Antibody mutations at a helical surface of HcpA

The target is beta-lactamase HcpA from Morganellaceae, possibly a single domain of it.

Target sequence: MYYDGKGVKQDYHQAFQWFTKAADKGDATAQGLLGFMYDNGEGVRQNKPLAKKWFGKSCDNGEQAGCTMYKRLNESGY

The binder is an antibody Fv with this starting sequence: VH: QVQLVQSGAEVKKPGASVKVSCKAFGYTFTTYFIHWVRQAPGQGLEWVGWIFPGVSPTNYAQKFQGRVTMTRDTSISTAYMELSRLRSDDTAVYYCARSPGLNVIYDIWGQGTMVTVSS VL: DIQMTQSPSSVSASVGDRVTIACRASESISSVLNWYQQRPGKAPQLLIYAASKLQSGVPSRFSGSGSGTDFTLTINSLQPEDFATYYCQQSFDFPATFGGGTKLEIK

Co-folded model of the target and the binder:
């Protein structure tokens, strides 16, 4: 159910796998990109609590965009 | 040389769409963000959105949600921005710019593409 | 959105002068602020990132300072090629927002 009805779904699945591997190794940019994918439902089913978790990790690893997005989701009740 | 080269000027009527290209040279296209920023005549700079070409996630300014689509073709190192349902206040120079990370730093800019929407 | 206010909106100065341009954020942006130069008819170019770090290839007469809400771009010993409009930009929060610009004119 994470498809948006467009023809880009396989690219997002590959992105999800790559970002997850890099994110698990602590890459702050990969963690932040994965956060955006879950926040928007791009290539994965939208999951804002999980997006917040990934943004938090990105923040902890030095990506300020992760800190900003974590705060926004936290203040929105996620 | 690291550079971004954009497609030429466009003149459009209200209600039409425009697709602007941005071809990257001299660096690994898939490892940098591409942002689109526009500048209306006599105005400042306004962010439109970004794409990460390696794997295609996008993020658009709220003002453009539903009207803008950003894509890329990695085989020719080219990013695209398509803006639909054009209106006269979309008249602007549209720039592509690259950023190395999610914290925006536009270290290389394209030359700009003038899009004129005449009513 | 975080609003960025630049002052002055324009300034006229002579070659060799010291020029200071101010940028104020509507809320703290830490040091996540960039400065760009836009010469007439050209795309913007990065001068300074992270408030004070000079981009490669930018002359040392340019410097930046500040944190929180108040930031300054300084040009020591103005040169003819510095005639341009200067923009600050925060990228602390989404969307990234630019100041309104400061047009530097050479007398």
């Amino acid at each position: 159910m994470y498809y948006d009805g467009k023809g880009v779904k396989q690219d997002y699945h590959q992105a999800f796998q790559w970002f997850t591997k890099a994110a698990d190794k602590g890459d702050a940019t990969a963690q932040g990109l994965l956060g955006f994918m879950y926040d928007n439902g791009e290539g994965v089913r939208q999951n804002k609590p999980l997006a917040k978790k990934w943004f938090g990790k990105s923040c902890d690893n030095g990506e300020q965009a992760g800190c900003t997005m974590y705060k926004r989701l936290n203040e929105s009740g996620y | 040389q690291v550079q971004l080269v954009q497609s030429g000027a466009e003149v459009k009527k209200p209600g039409a769409s425009v697709k602007v290209s941005c071809k990257a040279f001299g660096y690994t296209f898939t490892t940098y963000f591409i942002h689109w920023v526009r500048q209306a005549p006599g105005q400042g700079l306004e962010w439109v959105g970004w794409i990460f070409p390696g794997v295609s996630p996008t993020n658009y300014a709220q003002k453009f949600q539903g009207r803008v689509t950003m894509t890329r073709d990695t085989s020719i190192s080219t990013a695209y921005m398509e803006l639909s349902r054009l209106r006269s206040d979309d008249t602007a120079v549209y720039y592509c710019a690259r950023s190395p990370g999610l914290n925006v730093i536009y270290d290389i800019w394209g030359q700009g593409t003038m899009v004129t929407v005449s009513s | 959105d975080i609003q960025m206010t630049q002052s002055p909106s324009s300034v006229s100065a002579s070659v060799g002068d010291r020029v200071t341009i101010a940028c104020r954020a509507s809320e703290s942006i830490s040091s996540v602020l960039n400065w760009y130069q836009q010469r007439p008819g050209k795309a913007p170019q990065l001068l300074i990132y992270a408030a004070s770090k000079l981009q490669s290839g930018v002359p040392s007469r340019f410097s930046g300072s500040g944190s929180g809400t108040d930031f300054t771009l300084t040009i020591n010993s103005l040169q003819p090629e510095d005639f341009a409009t200067y923009y600050c930009q925060q990228s602390f929060d989404f969307p990234a927002t630019f100041g309104g610009g400061t047009k530097l004119e050479i007398k």

The site is largely helical, with a hydrophobic patch formed by F19, L33, F36 and M37, and polar residues including E42, E63, Q64, T68 and R72. Target residues have no prefix, while H: and L: mark the antibody's heavy and light chains, each numbered sequentially. All structures and binding outcomes here are computed predictions, not measurements. The starting design is our first lead.

1. Which binds more strongly, the variant with H:S56G and H:P57I or the current lead? Result: Neither; they are predicted to be about equivalent, so the lead stays. In CDR-H2, glycine grazes Y12 as serine does, and isoleucine adds Y12 to proline's contact with M37. However, H:T58 loses its hydrogen bonds to E42 and H:W50 its packing against L33, so gains and losses may cancel.

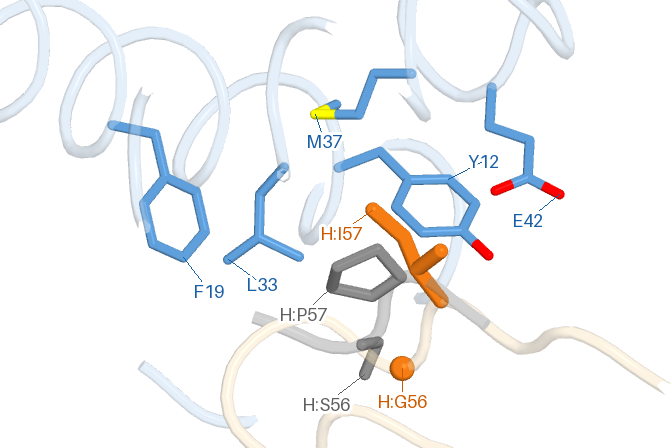
H:P57I and H:S56G near Y12, M37 and E42, with old side chains gray, new ones orange and target residues blue. Only one of the repeated predictions is pictured each time, with dashes for its possible hydrogen bonds; the description keeps to bonds found in a majority of the models.

2. True or false: would H:S56F impair recognition of the target? Result: False; predicted recognition holds steady, and the lead is unchanged. Phenylalanine rests against Y12, which serine only brushes, but this added aromatic contact apparently buys little.

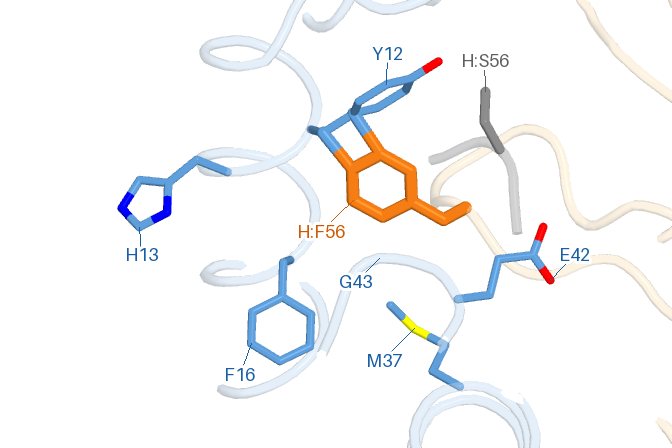
H:S56F with target residues Y12, H13 and F16.

3. If the binder carried H:G101S and L:V32Y, would binding get stronger? Result: Yes, it is predicted to, and both mutations enter the lead. Serine keeps glycine's faint contact with E63 and adds one with T29. In CDR-L1, tyrosine packs against Q64, which valine scarcely reaches, although L:F94 loses its packing with M69. Tyrosine's longer reach is a plausible cause, but neither mutation is tested alone.

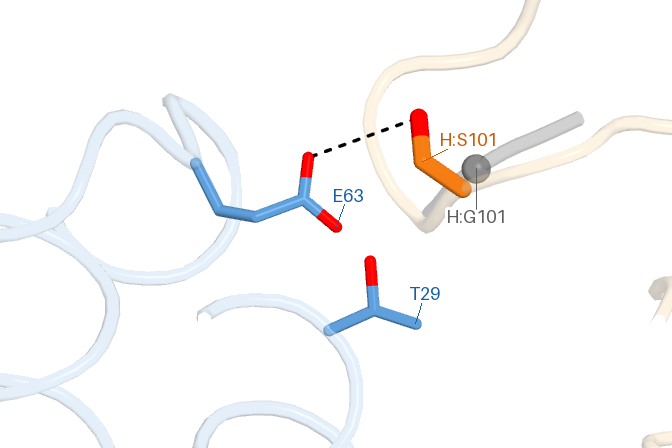
H:G101S with target residues T29 and E63.

4. Can you tell me whether the variant with H:L102I and L:D93L gains or loses affinity? Result: It loses a great deal of predicted affinity and is set aside. In the current lead, H:L102 of CDR-H3 sits against G32, F36 and A65, its backbone hydrogen-bonded to E63, while L:D93 contacts T68 and forms a salt bridge with R72. The variant cannot be placed reliably, so altered branching and lost charge are only possible explanations.

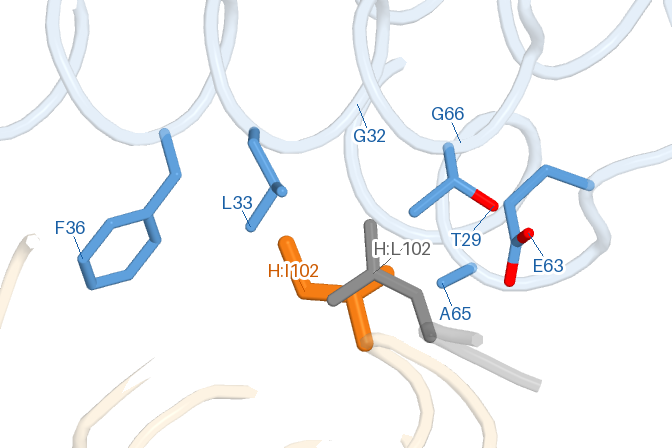
H:L102I with target residues G32, F36, E63 and A65.

5. Is binding diminished in the variant with H:F52V and H:G54M? Result: Yes, predicted binding falls sharply, and the lead stands. The H:F52 ring lies against F19 and L33, and H:G54 just reaches A15. No dependable pose emerges for the variant. Valine may leave a hydrophobic gap, or methionine may crowd a spot that suits glycine.

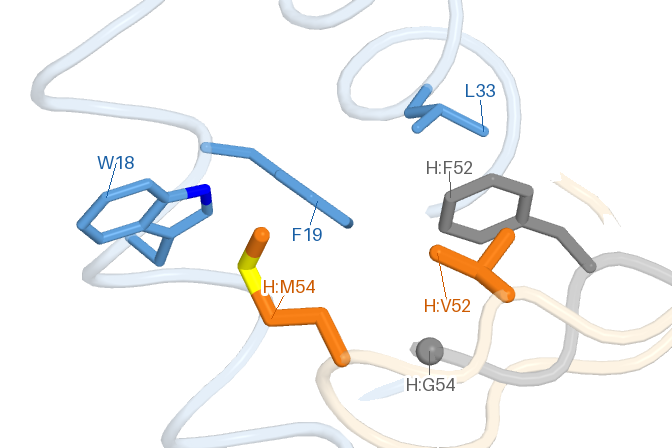
H:F52V and H:G54M with target residues W18, F19 and L33.

6. Set H:F33L against the current lead: which binds more strongly? Result: The variant is predicted to, and it becomes the lead. This CDR-H1 phenylalanine packs against target T29 and L33, whereas leucine only skims them. Meanwhile H:S101 settles against T29 and H:L102 against L33, though H:N103 gives up its Q64 packing and its hydrogen bond to the A65 backbone. The smaller side chain may let CDR-H3 seat more comfortably.

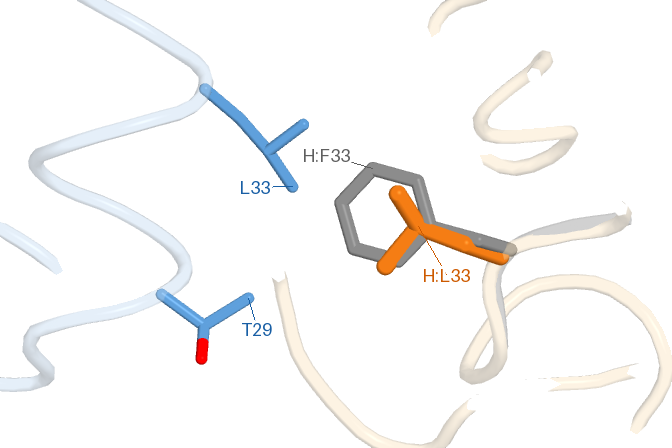
H:F33L with target residues T29 and L33.

7. Suppose I say H:W50Y would impair recognition. Is that true? Result: True, severely so in the prediction, and we keep tryptophan. Its double ring covers L33 and F36, and with tyrosine the binding pose becomes uncertain. A single ring is probably too small to span both residues well.

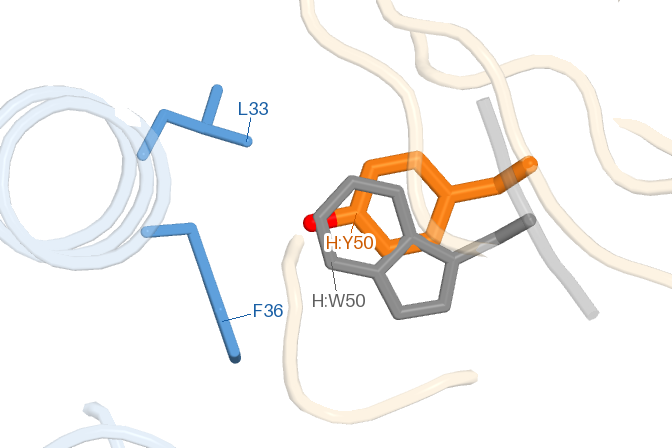
H:W50Y with target residues L33 and F36.

8. Would a binder carrying H:G54D and H:N103G hold the target more tightly? Result: No, it is expected to bind far more weakly, so neither is kept. In the lead, H:G54 brushes A15 and the H:N103 backbone hydrogen-bonds to E63. The variant's contacts are unresolved. Aspartate may bring charge too near the hydrophobic patch, or glycine may loosen CDR-H3.

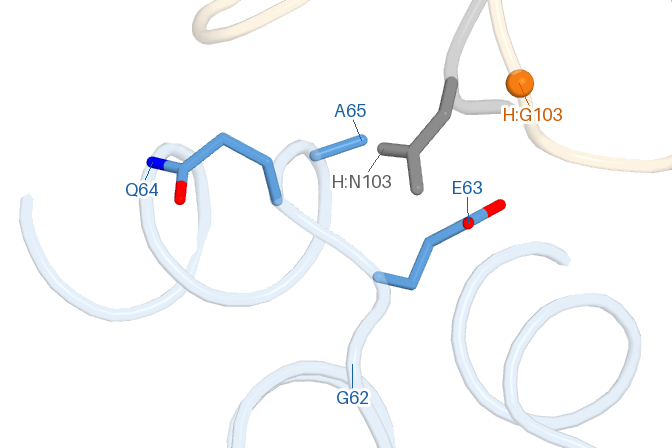
H:N103G laid onto the earlier design's pose, with G62, E63, Q64 and A65.

9. With H:W50R and L:Y32N, is affinity gained or lost? Result: Predicted affinity drops steeply, and the lead remains. The mutations remove the rings that meet L33 and F36 (H:W50) and Q64 (L:Y32), and no trustworthy pose is found. Charged arginine seems a poor match for two hydrophobic partners, though asparagine may share the blame.

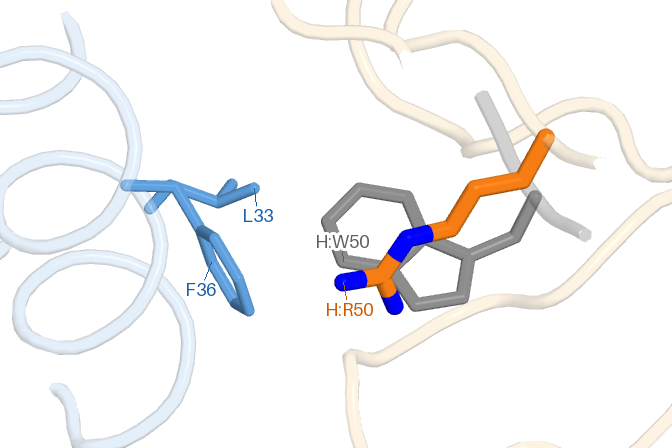
H:W50R with target residues L33 and F36.

10. Does H:F52N diminish binding? Result: Yes, modelled binding is greatly diminished, so phenylalanine stays. With a small polar amide replacing the ring against F19 and L33, the antibody has no well-defined placement. This single mutation suggests that the position needs hydrophobic bulk, which also fits the valine result in variant 5.

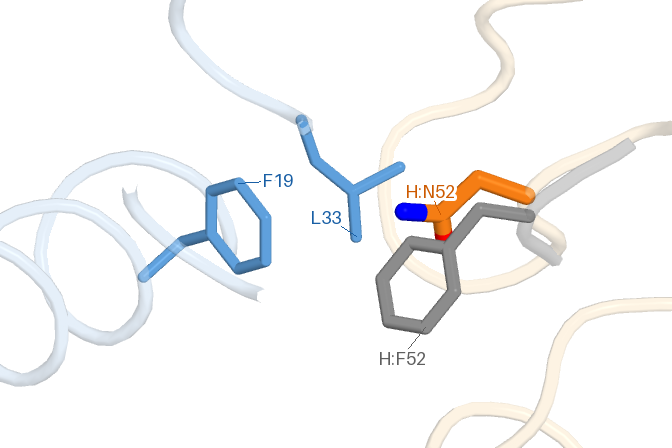
H:F52N laid onto the earlier design's pose, with F19 and L33.

11. Which is the stronger binder, the current lead or the variant with H:V55N and H:P100Y? Result: The lead, by a wide predicted margin. H:V55 nestles among Y12, A15, F19 and M37, while H:P100 lightly touches T29. The variant's pose is too uncertain to read. Asparagine may be too polar for those surroundings, or replacing proline may reshape CDR-H3.

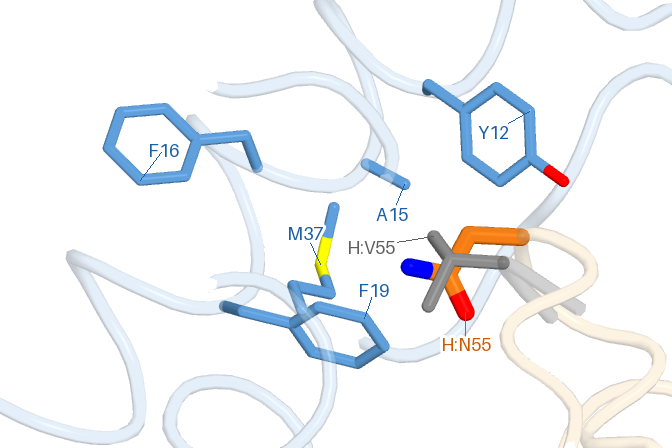
H:V55N with target residues Y12, A15, F19 and M37.

12. Is it true that H:W50F with L:F94D would impair recognition? Result: True; predicted recognition is badly impaired, and both are dropped. H:F50 retains tryptophan's packing with F36 but not with L33. L:D94 keeps the backbone hydrogen bond to R72 and adds a salt bridge to it, which does not rescue the variant. The lost L33 contact fits a need for tryptophan, without proving it the cause.

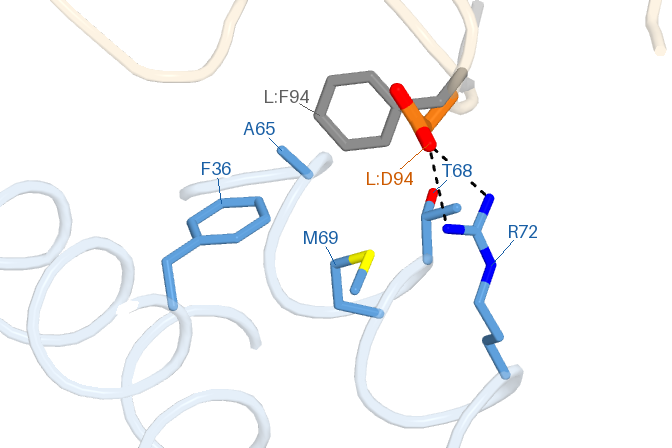
L:F94D with target residues F36, M69 and R72.

13. If we introduce H:Y106L and L:F94Y, does binding get stronger? Result: Yes, much stronger in the prediction, and this variant becomes the lead. Neither H:Y106 nor H:L106 makes a lasting target contact. In CDR-L3, tyrosine preserves phenylalanine's backbone hydrogen bond to R72 and adds packing against F36 and A65. That packing is the visible explanation, but H:Y106L could contribute indirectly through loop shape.

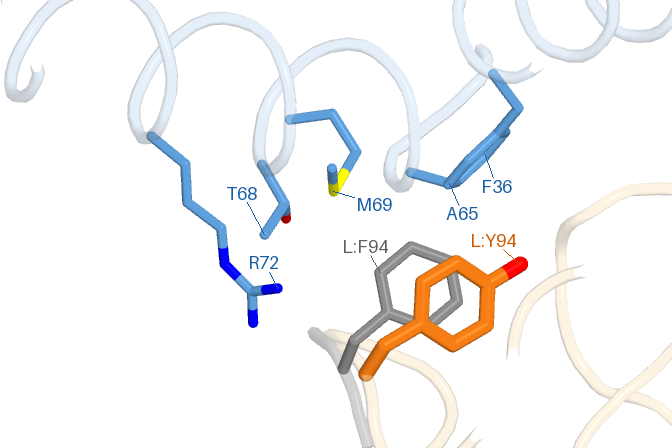
L:F94Y with target residues F36, A65 and R72.

14. Would you say H:P57M gains or loses affinity? Result: It is computed to lose heavily, so proline stays. Methionine adds L33 to proline's M37 contact, and H:N103 gains interactions with Q64 and A65. Yet H:V55 leaves M37, and H:T58 loses its hydrogen bonds to E42. Variant 1 loses those same bonds without a net penalty, so they cannot be the whole story. Perhaps the long side chain unsettles CDR-H2.

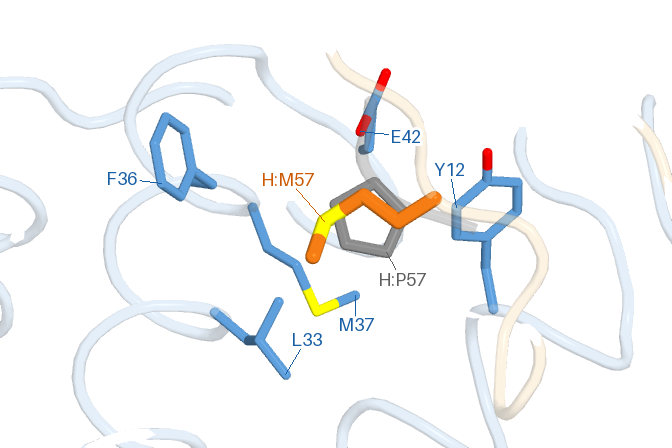
H:P57M with target residues L33, M37 and E42.

15. Is binding diminished by H:W50Y together with H:P57Y? Result: Yes, predicted binding is far weaker, and the lead holds. H:Y57 reaches beyond M37 to Y12, A15, F19, L33 and E42, hydrogen-bonding to the last. But H:Y50 loses F36 and merely grazes L33, and the pose shifts: H:F52 and H:V55 meet W18, H:V55 leaves Y12 and M37, and H:T58 loses its backbone bond to E42. The new contacts apparently cannot replace the original fit.

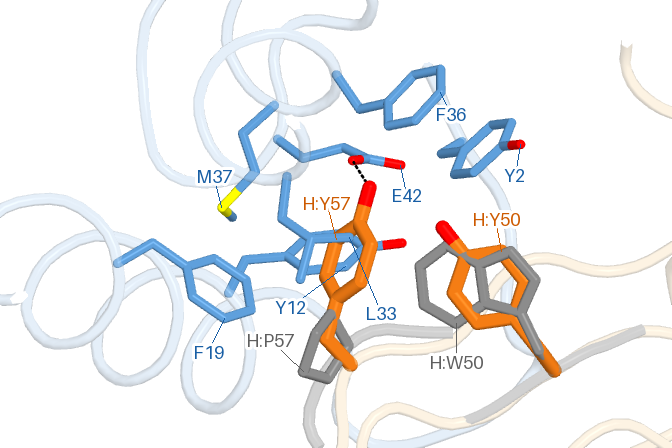
H:P57Y and H:W50Y near Y12, L33, F36 and E42, with the old binder laid onto the new pose.

16. Compare H:S56G plus L:D93G with the current lead: which binds more strongly? Result: Neither; the predictions are about level, and the lead is retained. H:G56 gives up serine's slight contact with E42. L:G93 loses aspartate's salt bridge to R72 and most of its contact with T68. That bridge therefore seems dispensable, perhaps because water competes for both charges.

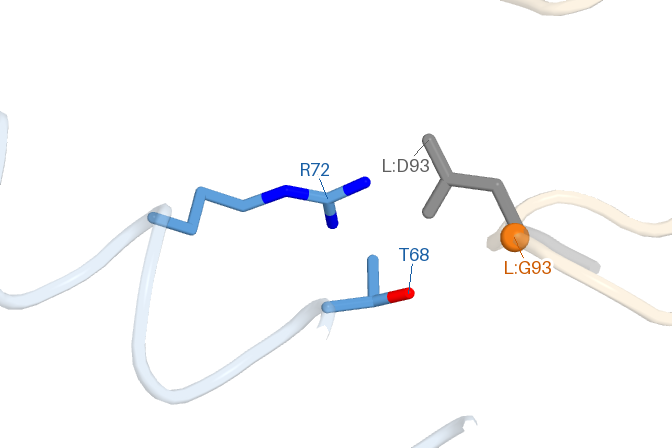
L:D93G with target residues T68 and R72.

17. Consider the claim that H:L102K with L:D93A would impair recognition. True? Result: True; a large loss is predicted, and neither is adopted. H:L102 lies among G32, L33, F36, E63 and A65, and L:D93 meets T68 and R72, but the variant has no credible pose. Since variant 16 tolerates losing that aspartate, burying lysine's charge is the likelier problem.

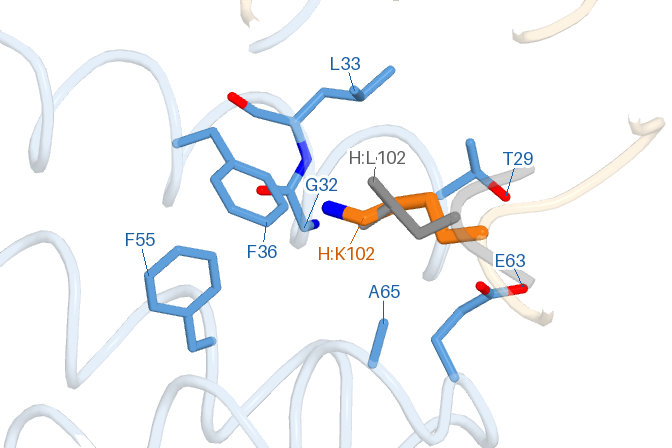
H:L102K with target residues G32, L33, F36 and E63.

18. Can you say whether H:V55I with L:Y32N gains or loses affinity? Result: It loses predicted affinity, and the lead is unchanged. Isoleucine keeps F19 and M37 but trades valine's Y12 and F16 contacts for A15, while asparagine still meets Q64. H:S101 loses its packing with T29 and H:L102 with A65, though H:N103 gains a hydrogen bond to the A65 backbone. Either mutation could be disturbing the fit.

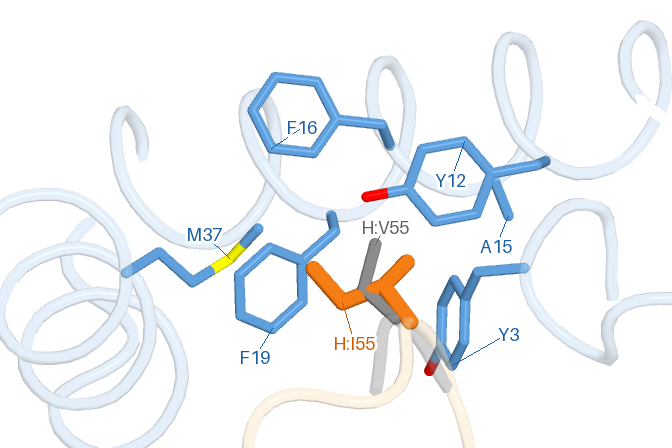
H:V55I with target residues Y12, A15, F16, F19 and M37.

The best design overall is variant 13, which carries H:F33L, H:G101S, H:Y106L, L:V32Y and L:F94Y. It is predicted to bind far better than the start, with a confidently modelled interface.

Final sequence: VH: QVQLVQSGAEVKKPGASVKVSCKAFGYTFTTYLIHWVRQAPGQGLEWVGWIFPGVSPTNYAQKFQGRVTMTRDTSISTAYMELSRLRSDDTAVYYCARSPSLNVILDIWGQGTMVTVSS VL: DIQMTQSPSSVSASVGDRVTIACRASESISSYLNWYQQRPGKAPQLLIYAASKLQSGVPSRFSGSGSGTDFTLTINSLQPEDFATYYCQQSFDYPATFGGGTKLEIK

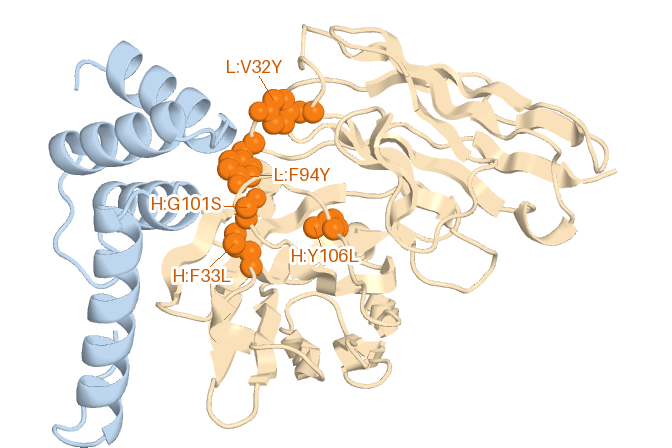
The final complex, with the target pale blue, the binder pale orange and side chains that differ from the start as orange spheres.

So what does this target want? The predictions favor closely fitted hydrophobic side chains, most clearly tryptophan at H:50 over L33 and F36, and phenylalanine at H:52 against F19 and L33. They also favor leucine over phenylalanine at H:33, and proline over methionine at H:57, next to the H:T58 hydrogen bonds with E42. On the less direct evidence of paired mutations, they favor valine at H:55, leucine at H:102, and tyrosines at L:32 against Q64 and at L:94 against F36 and A65, accompanied by H:S101 and H:L106. The backbones of H:L102 and H:N103 supply hydrogen bonds to E63, while H:56 and the L:D93 salt bridge appear to matter little.

The predictions argue against shrinking the rings at H:50 and H:52, putting polar or charged groups on the hydrophobic patch, and adding bulk that gains contacts of its own while displacing its neighbors.